Variants of an antibody Fv against PqqD

The target was coenzyme PQQ synthesis protein D, or PqqD, from cyanobacteria. The site lay mainly on helices, bordered by loop and strand residues, and it combined a hydrophobic patch with several acidic and amide side chains.

The target sequence was: MISDNSLIVAKKEQVSSALAGEAVILNLESGVYYGLNPVGASIWNLIQKSTSVREIRDAILEEYNVDFDQCDRDVKALLEQLQDQGMIEVQHETAA

The starting binder, an antibody Fv, was: VH: QVQLVQSGAEVKKPGASVKVSCKASGYGSDQLNANWVRQAPGQGLEWMGEILTLLGATYYDEKFQGRVTMTRDTSISTAYMELSRLRSDDTAVYYCARQDDSDDRSLAYWGQGTTVTVSS VL: DIQMTQSPSFLSASVGDRVTITCRASQSISNLLAWYQQKPEKAPKRLIYKASTLDSGVPSRFSGSGSGTEFTLTISSLQPEDFATYYCQQSYSYPFTFGQGTKLEIK

The two are predicted to dock like this:
């Protein structure tokens, strides 16, 4: 599935805006929108360009005082939610 | 040990809203993602949605999209579920549940349940 | 959505019997399947996670097996306190759906 070396990028068909560090993302196909708090909004901003899961997690760990296991689990859970809703593209690593 | 204590039973009229709270205690309880599951009388378990504690992100089952809001207040280790525009078939026991540190996202900890009765 | 189908819906058995409950997923869910026990008027309790790992404090007469689409919960020697409804749940992909439940009655 999604691994540390997977590359994540937001699909262009999404409309998003930011307010007070939070993000609202509208899925144009379903008409559903998502709210993210400031930590989640940081992830959404990072994936506006192709970014690895490891880079995303490390950026959140560096900026916020959070547990590694919680961060790793929650970042991957968010990305799986976004993938399920068709909001991101996932490119798997080309093998090491 | 994580323990989950939910708010008390509610009786509501159709069209109203209900907000159920779920307070967590115990080591590591503030780091666990909250899930909400309901059970109508005599029926099975129905997963409603999840809030990711760190990110504030929510995922709702399509059945509840537009009527449910899940929030949390990490400063008091409490998760909330609000269901609006209630109708009689929303009568159920509402459970909060949380994952443990296993990597499979199954629900290790359960609240005692909150009975919500919607009667015309 | 991944549909989870349990069989049987109802089961009647005697103390000491070996009981098997099955759960089928509409698509592969790897081993991301949990089993829950729920007694009347009580919250569910996780028995097994990752298809076969016993949760802490669960008696060894309970076991789980399977992967992919077919899973089983087995009680090797049924006890009076095992009266309950049993649910499976997949946690492979959102939404994390439950099976419809299996009510176990002791004869």
């Amino acid at each position: 599935m999604i691994s540390d070396n997977s590359l994540i990028v937001a699909k262009k068909e999404q409309v998003s805006s930011a307010l007070a560090g939070e993000a609202v993302i509208l899925n144009l196909e379903s008409g559903v929108y998502y709210g993210l708090n400031p930590v989640g909004a940081s992830i959404w901003n990072l994936i506006q360009k192709s970014t690895s899961v490891r880079e995303i997690r490390d950026a959140i760990l560096e900026e916020y005082n959070v547990d590694f296991d919680q961060c790793d689990r929650d970042v991957k859970a968010l990305l799986e939610q976004l993938q399920d809703q068709g909001m991101i593209e996932v490119q798997h690593e080309t093998a090491a | 040990q994580v323990q989950l204590v939910q708010s008390g039973a509610e009786v509501k009229k159709p069209g109203a809203s209900v907000k159920v709270s779920c307070k967590a205690s115990g080591y590591g309880s503030d780091q666990l993602n909250a899930n909400w599951v309901r059970q109508a009388p005599g029926q099975g378990l129905e997963w409603m949605g999840e809030i990711l504690t760190l990110l504030g992100a929510t995922y709702y089952d399509e059945k509840f999209q537009g009527r449910v809001t899940m929030t949390r207040d990490t400063s008091i280790s409490t998760a909330y579920m609000e269901l609006s525009r209630l109708r009689s078939d929303d009568t159920a026991v509402y459970y909060c549940a949380r994952q443990d540190d296993s990597d499979d996202r199954s629900l290790a900890y359960w609240g005692q349940g909150t009975t919500v009765t919607v009667s015309s | 959505d991944i549909q989870m189908t349990q069989s049987p819906s109802f089961l009647s058995a005697s103390v000491g019997d070996r009981v098997t409950i099955t759960c089928r997923a509409s698509q592969s869910i790897s081993n991301l399947l949990a089993w829950y026990q729920q007694k009347p008027e009580k919250a569910p309790k996780r028995l097994i996670y990752k298809a076969s790992t016993l949760d802490s404090g669960v008696p060894s007469r309970f076991s789980g097996s399977g992967s992919g689409t077919e899973f089983t919960l087995t009680i090797s020697s049924l006890q009076p306190e095992d009266f309950a409804t049993y649910y499976c749940q997949q946690s492979y992909s959102y939404p994390f759906t439950f099976g419809q439940g299996t009510k176990l009655e002791i004869k």

All the structures and outcomes here were predicted by computation, and none was measured in an experiment. Binder residues carry the prefix H: for the heavy chain or L: for the light chain, while target residues have no prefix. Numbering is sequential along each chain.

In the starting design, the second heavy-chain binding loop, CDR-H2, supplied much of the interface. H:L52, H:L54 and H:L55 covered a surface that included V39, I43, A77 and L78, the loop's backbone hydrogen-bonded to N37, and H:Y59 lay further along the helix bearing L78. From the other heavy-chain loops, H:Q31 met Q70, H:N33 hydrogen-bonded to D74, and H:R105 formed a salt bridge with E80. The light chain placed L:Y92 against M1 and L:Y94 against Q81. Each mutant was compared with the parent sequence, meaning the best design up to that point.

The first mutant, H:Q31Y, was expected to be a weaker binder than the parent sequence. The glutamine, in CDR-H1, had rested against Q70 and made a backbone hydrogen bond with it. With tyrosine, the antibody could not be placed reliably on the target, so there were no new contacts to inspect. A rigid ring may have been harder to accommodate than a flexible amide.

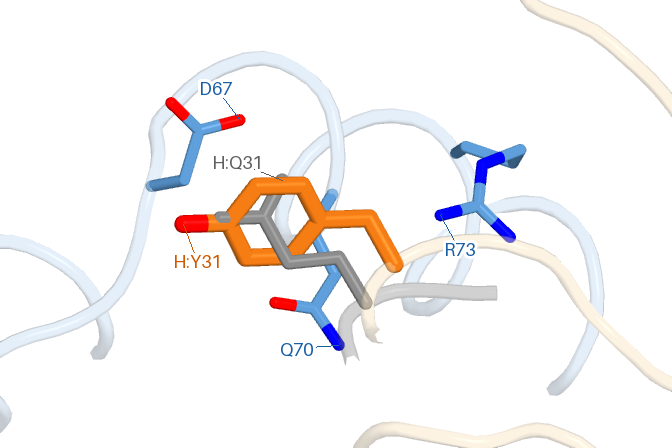
H:Q31Y is shown near D67, Q70 and R73, with the old side chain in gray, the new one in orange and the target's residues in blue. The close-ups each come from a single predicted structure, whose polar contacts are dashed; a bond that most other predictions lack is treated as absent in the text.

In CDR-H2, the edit H:L52F was expected to give a far weaker binder. Leucine had packed against A77 and L78 on the helix, and the mutant yielded no trustworthy model of the complex. Since phenylalanine is also hydrophobic, the likely difficulty was its larger, flatter shape.

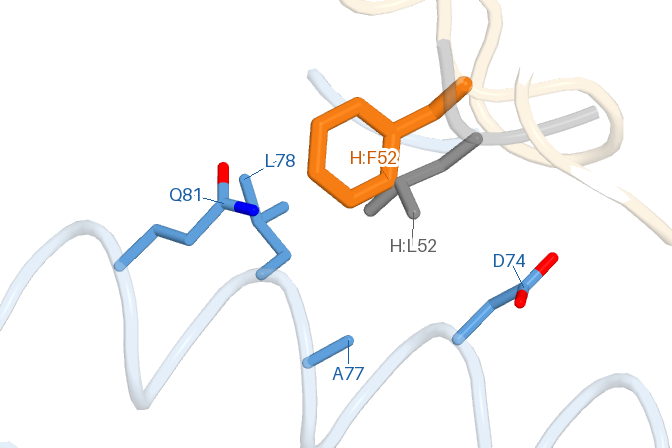
H:L52F is shown with target residues D74, A77, L78 and Q81.

At the same position, H:L52R was also expected to be a far weaker binder. Its placement was again uncertain. Arginine would have brought a long, charged side chain to the nonpolar surface of A77 and L78, where it might have shed water with little compensation.

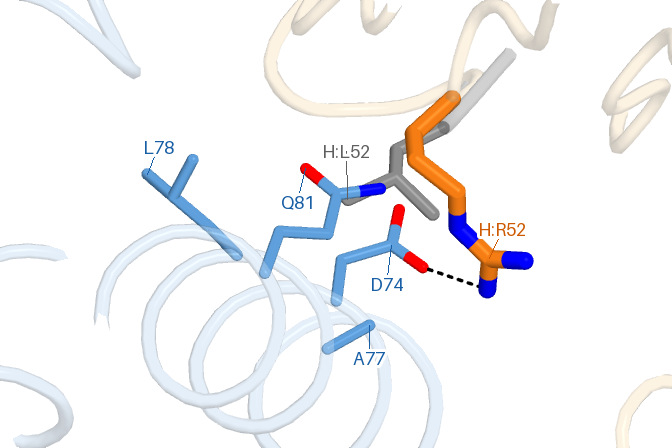
H:L52R appears beside D74, A77, L78 and Q81 of the target.

Next came H:Y59N, for which the expectation was a much weaker binder. This CDR-H2 tyrosine had done two jobs, lying against Q81 and Q85 while hydrogen-bonding to D84. No dependable arrangement emerged for the mutant. Asparagine can form hydrogen bonds, but it was probably too short to reach the same partners or cover the same surface.

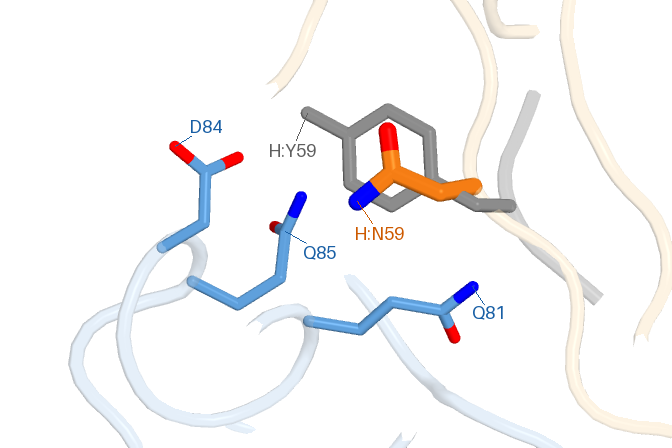
H:Y59N is drawn with target residues Q81, D84 and Q85.

H:Y59M was likewise expected to be a far weaker binder, and it too had no well-defined position on the target. Methionine offered length and nonpolar surface, but neither a ring nor a hydroxyl. Together, the two replacements suggested that this part of the helix suited a broad side chain with a polar tip.

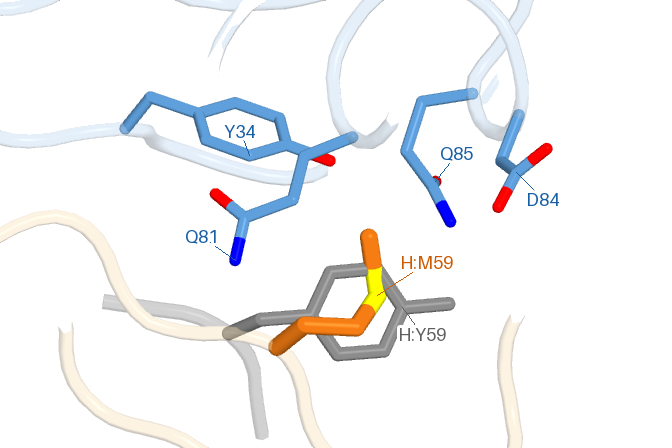
H:Y59M is shown among Y34, Q81, D84 and Q85 of the target.

The mutant H:L55F was expected to be a stronger binder, and it became the parent sequence. Leucine at this CDR-H2 position had touched V39, I43, D74 and L78. Phenylalanine kept those neighbours and added G40 and V75, although the residue's backbone hydrogen bonds to N37 were not seen in this model. Nearby, H:L52 gained contact with Q81 and H:L54 lost contact with Q70. The ring probably filled the hydrophobic space between the helices more completely.

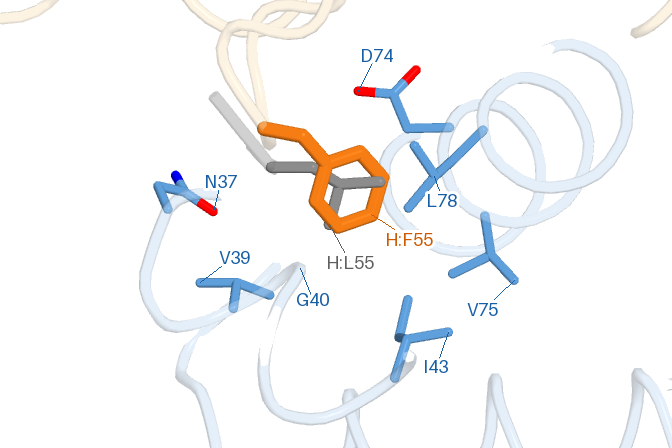
H:L55F is shown with target residues N37, V39, G40, I43, D74, V75 and L78.

Back in CDR-H1, H:N33S was expected to make a weaker binder. Serine hydrogen-bonded to D74, as asparagine had, and H:R105 even gained contact with A77. The contacts therefore did not explain the result, and keeping a hydrogen bond was no guarantee of an equivalent design.

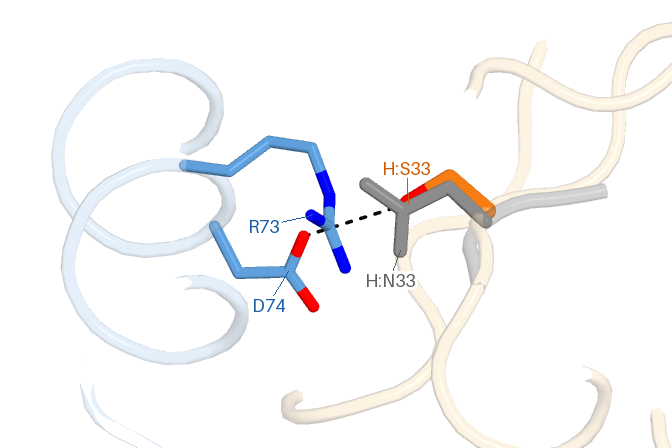
H:N33S appears next to R73 and D74 of the target.

The combination H:N33D+H:E50L+H:Y59D was expected to be a far weaker binder. In the parent sequence, H:N33 had bonded to D74, H:E50 in CDR-H2 had just grazed Q81, and H:Y59 had lain against Q81 and D84. The mutant could not be positioned with any certainty. New carboxylates near D74 and D84 could have been repelled, and the tyrosine ring was gone, but the three edits could not be judged separately.

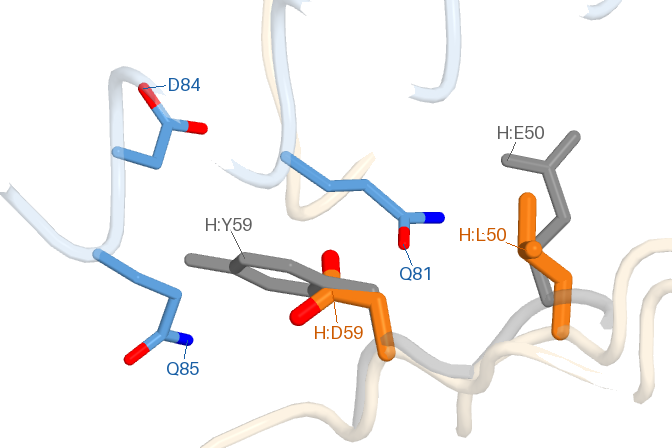
H:Y59D and H:E50L are shown near Q81, D84 and Q85, with the mutant laid onto the parent's pose.

With H:F55K, a far weaker binder was expected. Phenylalanine had been nestled among V39, I43, V75 and L78, whereas the lysine mutant gave no reliable complex. Burying a charged amine among such side chains is costly, and the nearby acid D74 apparently did not make up for it.

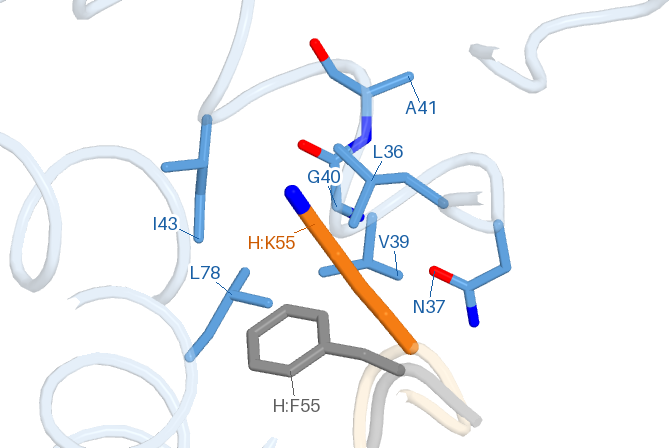
H:F55K, overlaid on the parent's pose, is shown with target residues including N37, V39, G40, I43 and L78.

One residue along, H:G56D was expected to be a far stronger binder, and the edit joined H:L55F in the parent sequence. Glycine had made no consistent contact, and aspartate only brushed G35 and N37. Elsewhere, H:R105 gained packing against A77, while H:Q31 lost a backbone hydrogen bond to R73. These small changes hardly accounted for so large an effect. One possibility was that aspartate steadied the loop in a way that suited the polar edge around N37.

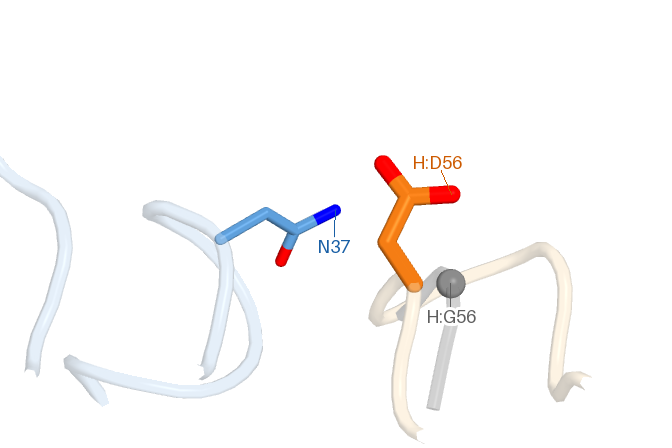
H:G56D is drawn beside the target's N37.

Reversing that charge with H:D56K was expected to produce a much weaker binder. Lysine made only glancing contact with N37. H:L54 gained a backbone hydrogen bond to D74, but a bond between the backbones of H:F55 and N37, present in the current parent sequence, disappeared. Simply having a side chain here thus seemed insufficient, and its length or charge probably affected how the loop sat.

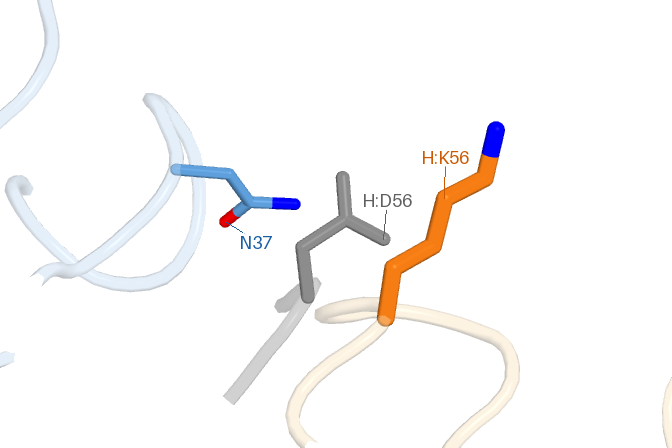
H:D56K is shown with target residue N37.

In CDR-H3, the mutant H:R105N was expected to be a weaker binder. Arginine had leaned on A77 and paired with E80, while the shorter, neutral asparagine held no lasting contact. H:Q31 and H:L54 gained backbone hydrogen bonds to R73 and D74, respectively, but H:F55 lost its backbone pairing with N37, and H:D101 came close to the like-charged D69. A long, positive side chain appeared useful against this acidic surface.

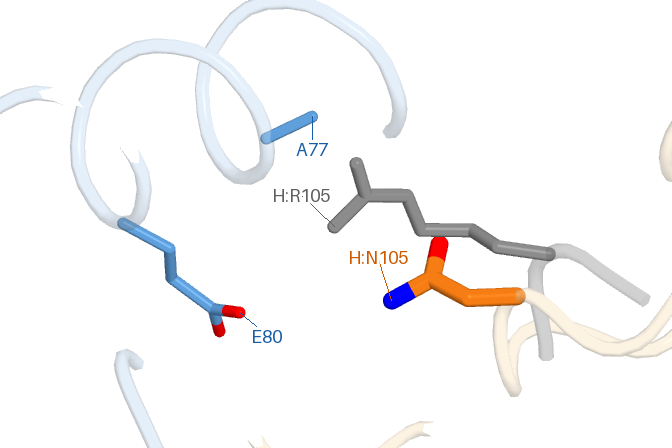
H:R105N appears with A77 and E80 of the target.

For H:L52D, the expectation was a far weaker binder. Leucine's packing against A77, L78 and Q81 gave way to a hydrogen bond with Q81, and the antibody shifted on the target. H:T53 and H:L54 picked up contacts around Q70 and D74, but H:N33 lost its bond to D74, and H:Y59 lost both its packing against Q81 and its bond to D84. A charge on this nonpolar patch seemed to unsettle contacts well beyond the edited residue.

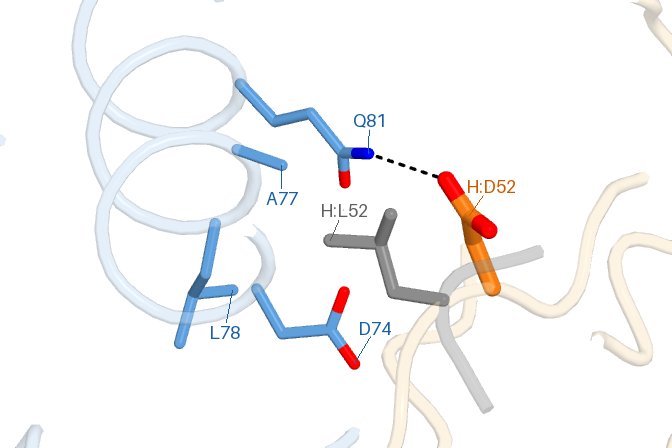
H:L52D is shown alongside target residues D74, A77, L78 and Q81.

The mutant H:L54F+H:D103N+L:Y92Q was expected to be a far weaker binder. H:F54 retained leucine's contacts with N37, V39 and D74 and also reached I60 and V66. In CDR-H3, H:N103 packed against R73, where aspartate had had no regular partner. In CDR-L3, L:Q92 gave up tyrosine's faint touch on M1. Meanwhile, H:Y59 lost its bond to D84 and L:Y94 its packing against E80. Those losses may have outweighed the gains, though no single edit could be blamed.

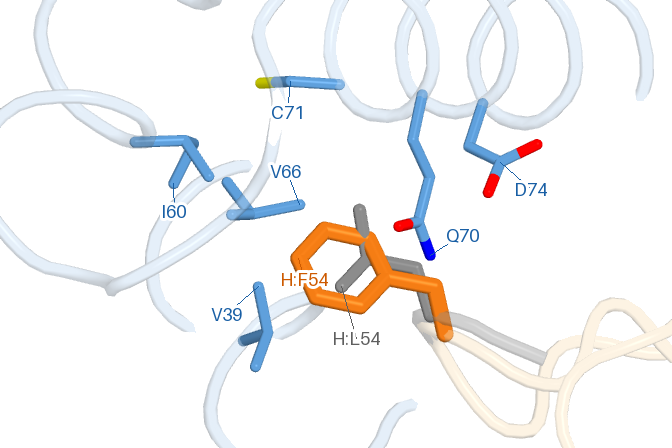
H:L54F is drawn with V39, I60, V66, Q70, C71 and D74 of the target.

H:S29I was expected to bind about as well as the parent sequence, which was retained. Neither serine nor isoleucine at this CDR-H1 position engaged the target consistently, so the added hydrophobic surface presumably had nothing to cover. H:F55 lost a backbone hydrogen bond to N37 without evident cost.

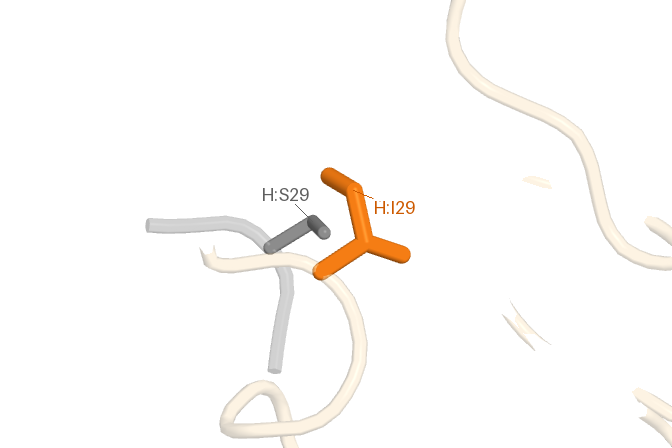
H:S29I is shown with no target residue close enough to be drawn.

The edit H:L52F then recurred, now alongside H:F55 and H:D56, and was again expected to give a far weaker binder. Leucine had been seated against A77, L78 and Q81, and the ring once more left the complex poorly defined. The same result in two backgrounds supported the idea that space here was tight.

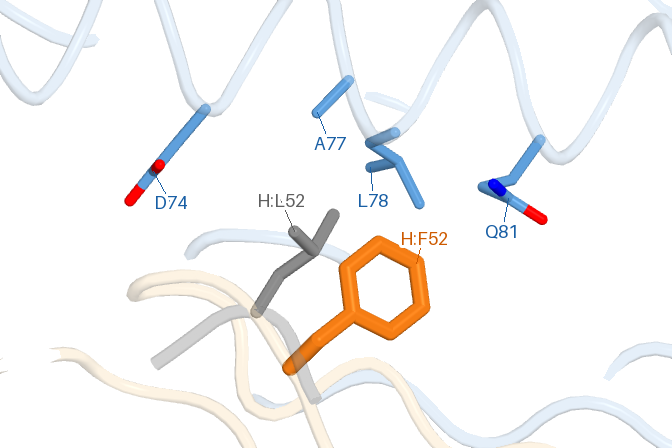
H:L52F is shown in this background with target residues D74, A77, L78 and Q81.

H:Q31L+H:N33R+H:F55L was expected to be a much weaker binder as well. H:Q31 had only skimmed Q70 and R73, H:N33 had bonded to D74, and H:F55 had occupied the space between the helices. No credible placement was found for the mutant. Returning to leucine undid a favorable edit, and arginine may have been too long despite its charge complementing D74, but the individual effects remained unresolved.

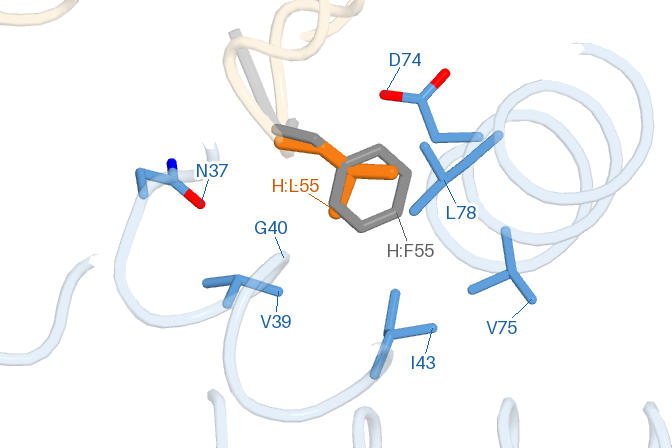
H:F55L appears with N37, V39, G40, I43, D74, V75 and L78 of the target.

The mutant H:T53F+H:T58I+L:Y94I was expected to be a stronger binder, and all three edits were kept. In CDR-H2, H:T53F traded a slight touch on Q70 for one on N37, while H:T58I left marginal contacts with Y34 and Q81 much as they were. In CDR-L3, L:I94 lost tyrosine's hydrogen bond to Q81 but still packed against E80 and Q81, adding contact with D84 and a backbone hydrogen bond to E80. H:E50 now bonded to Q81 and the framework residue H:Q65 reached V32, while H:F55 lost a backbone hydrogen bond to N37. The smaller light-chain residue may have allowed a closer fit around Q81, but the credit belonged to the set.

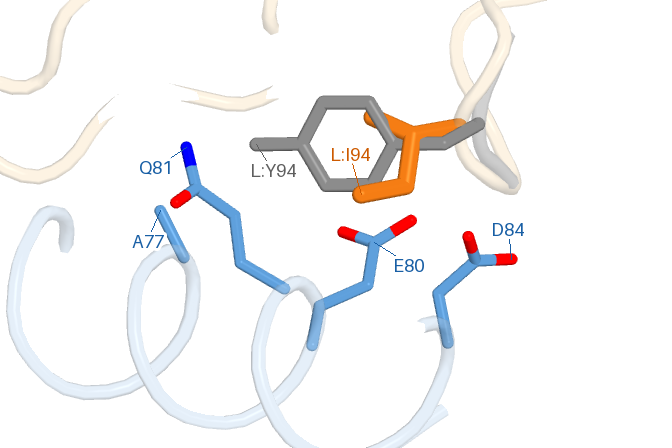
L:Y94I is shown with target residues A77, E80, Q81 and D84.

That mutant was the best design overall. It differed from the start by H:T53F+H:L55F+H:G56D+H:T58I+L:Y94I, had a confidently predicted interface, and was expected to be a far stronger binder than the starting antibody.

Its sequence was: VH: QVQLVQSGAEVKKPGASVKVSCKASGYGSDQLNANWVRQAPGQGLEWMGEILFLFDAIYYDEKFQGRVTMTRDTSISTAYMELSRLRSDDTAVYYCARQDDSDDRSLAYWGQGTTVTVSS VL: DIQMTQSPSFLSASVGDRVTITCRASQSISNLLAWYQQKPEKAPKRLIYKASTLDSGVPSRFSGSGSGTEFTLTISSLQPEDFATYYCQQSYSIPFTFGQGTKLEIK

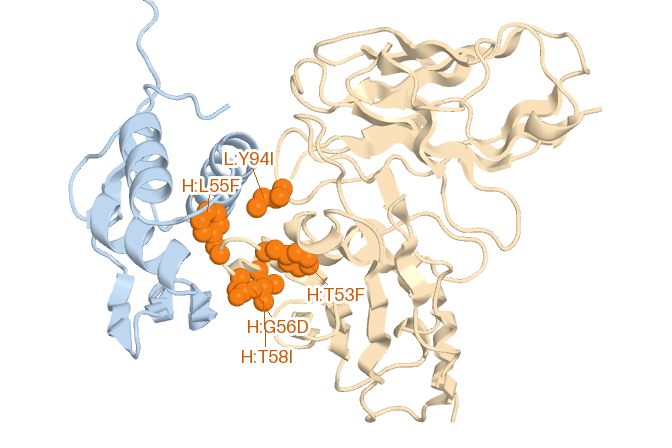
The whole final complex is shown with the target in pale blue, the binder in pale orange and the side chains that differ from the start as orange spheres.

Taken together, the predictions favored a binder built around CDR-H2, with hydrophobic side chains matched to the space available. Phenylalanine suited H:55, among V39, I43, V75 and L78, whereas leucine was preferred at H:52, against A77 and L78. H:L54 extended that patch, and the loop's backbone bonded to N37. Beside it, aspartate was strongly favored over glycine or lysine at H:56, for reasons the contacts left unclear.

Around this core, the predictions favored polar partners for the helix: glutamine at H:31 by Q70, asparagine at H:33 for D74, arginine at H:105 for E80, and tyrosine at H:59 across Q81, D84 and Q85. H:F53, H:I58 and L:I94 were supported only as a group. The changes to avoid were a charge or an aromatic ring at H:52, lysine at H:55 or H:56, and loss of the tyrosine at H:59 or the arginine at H:105.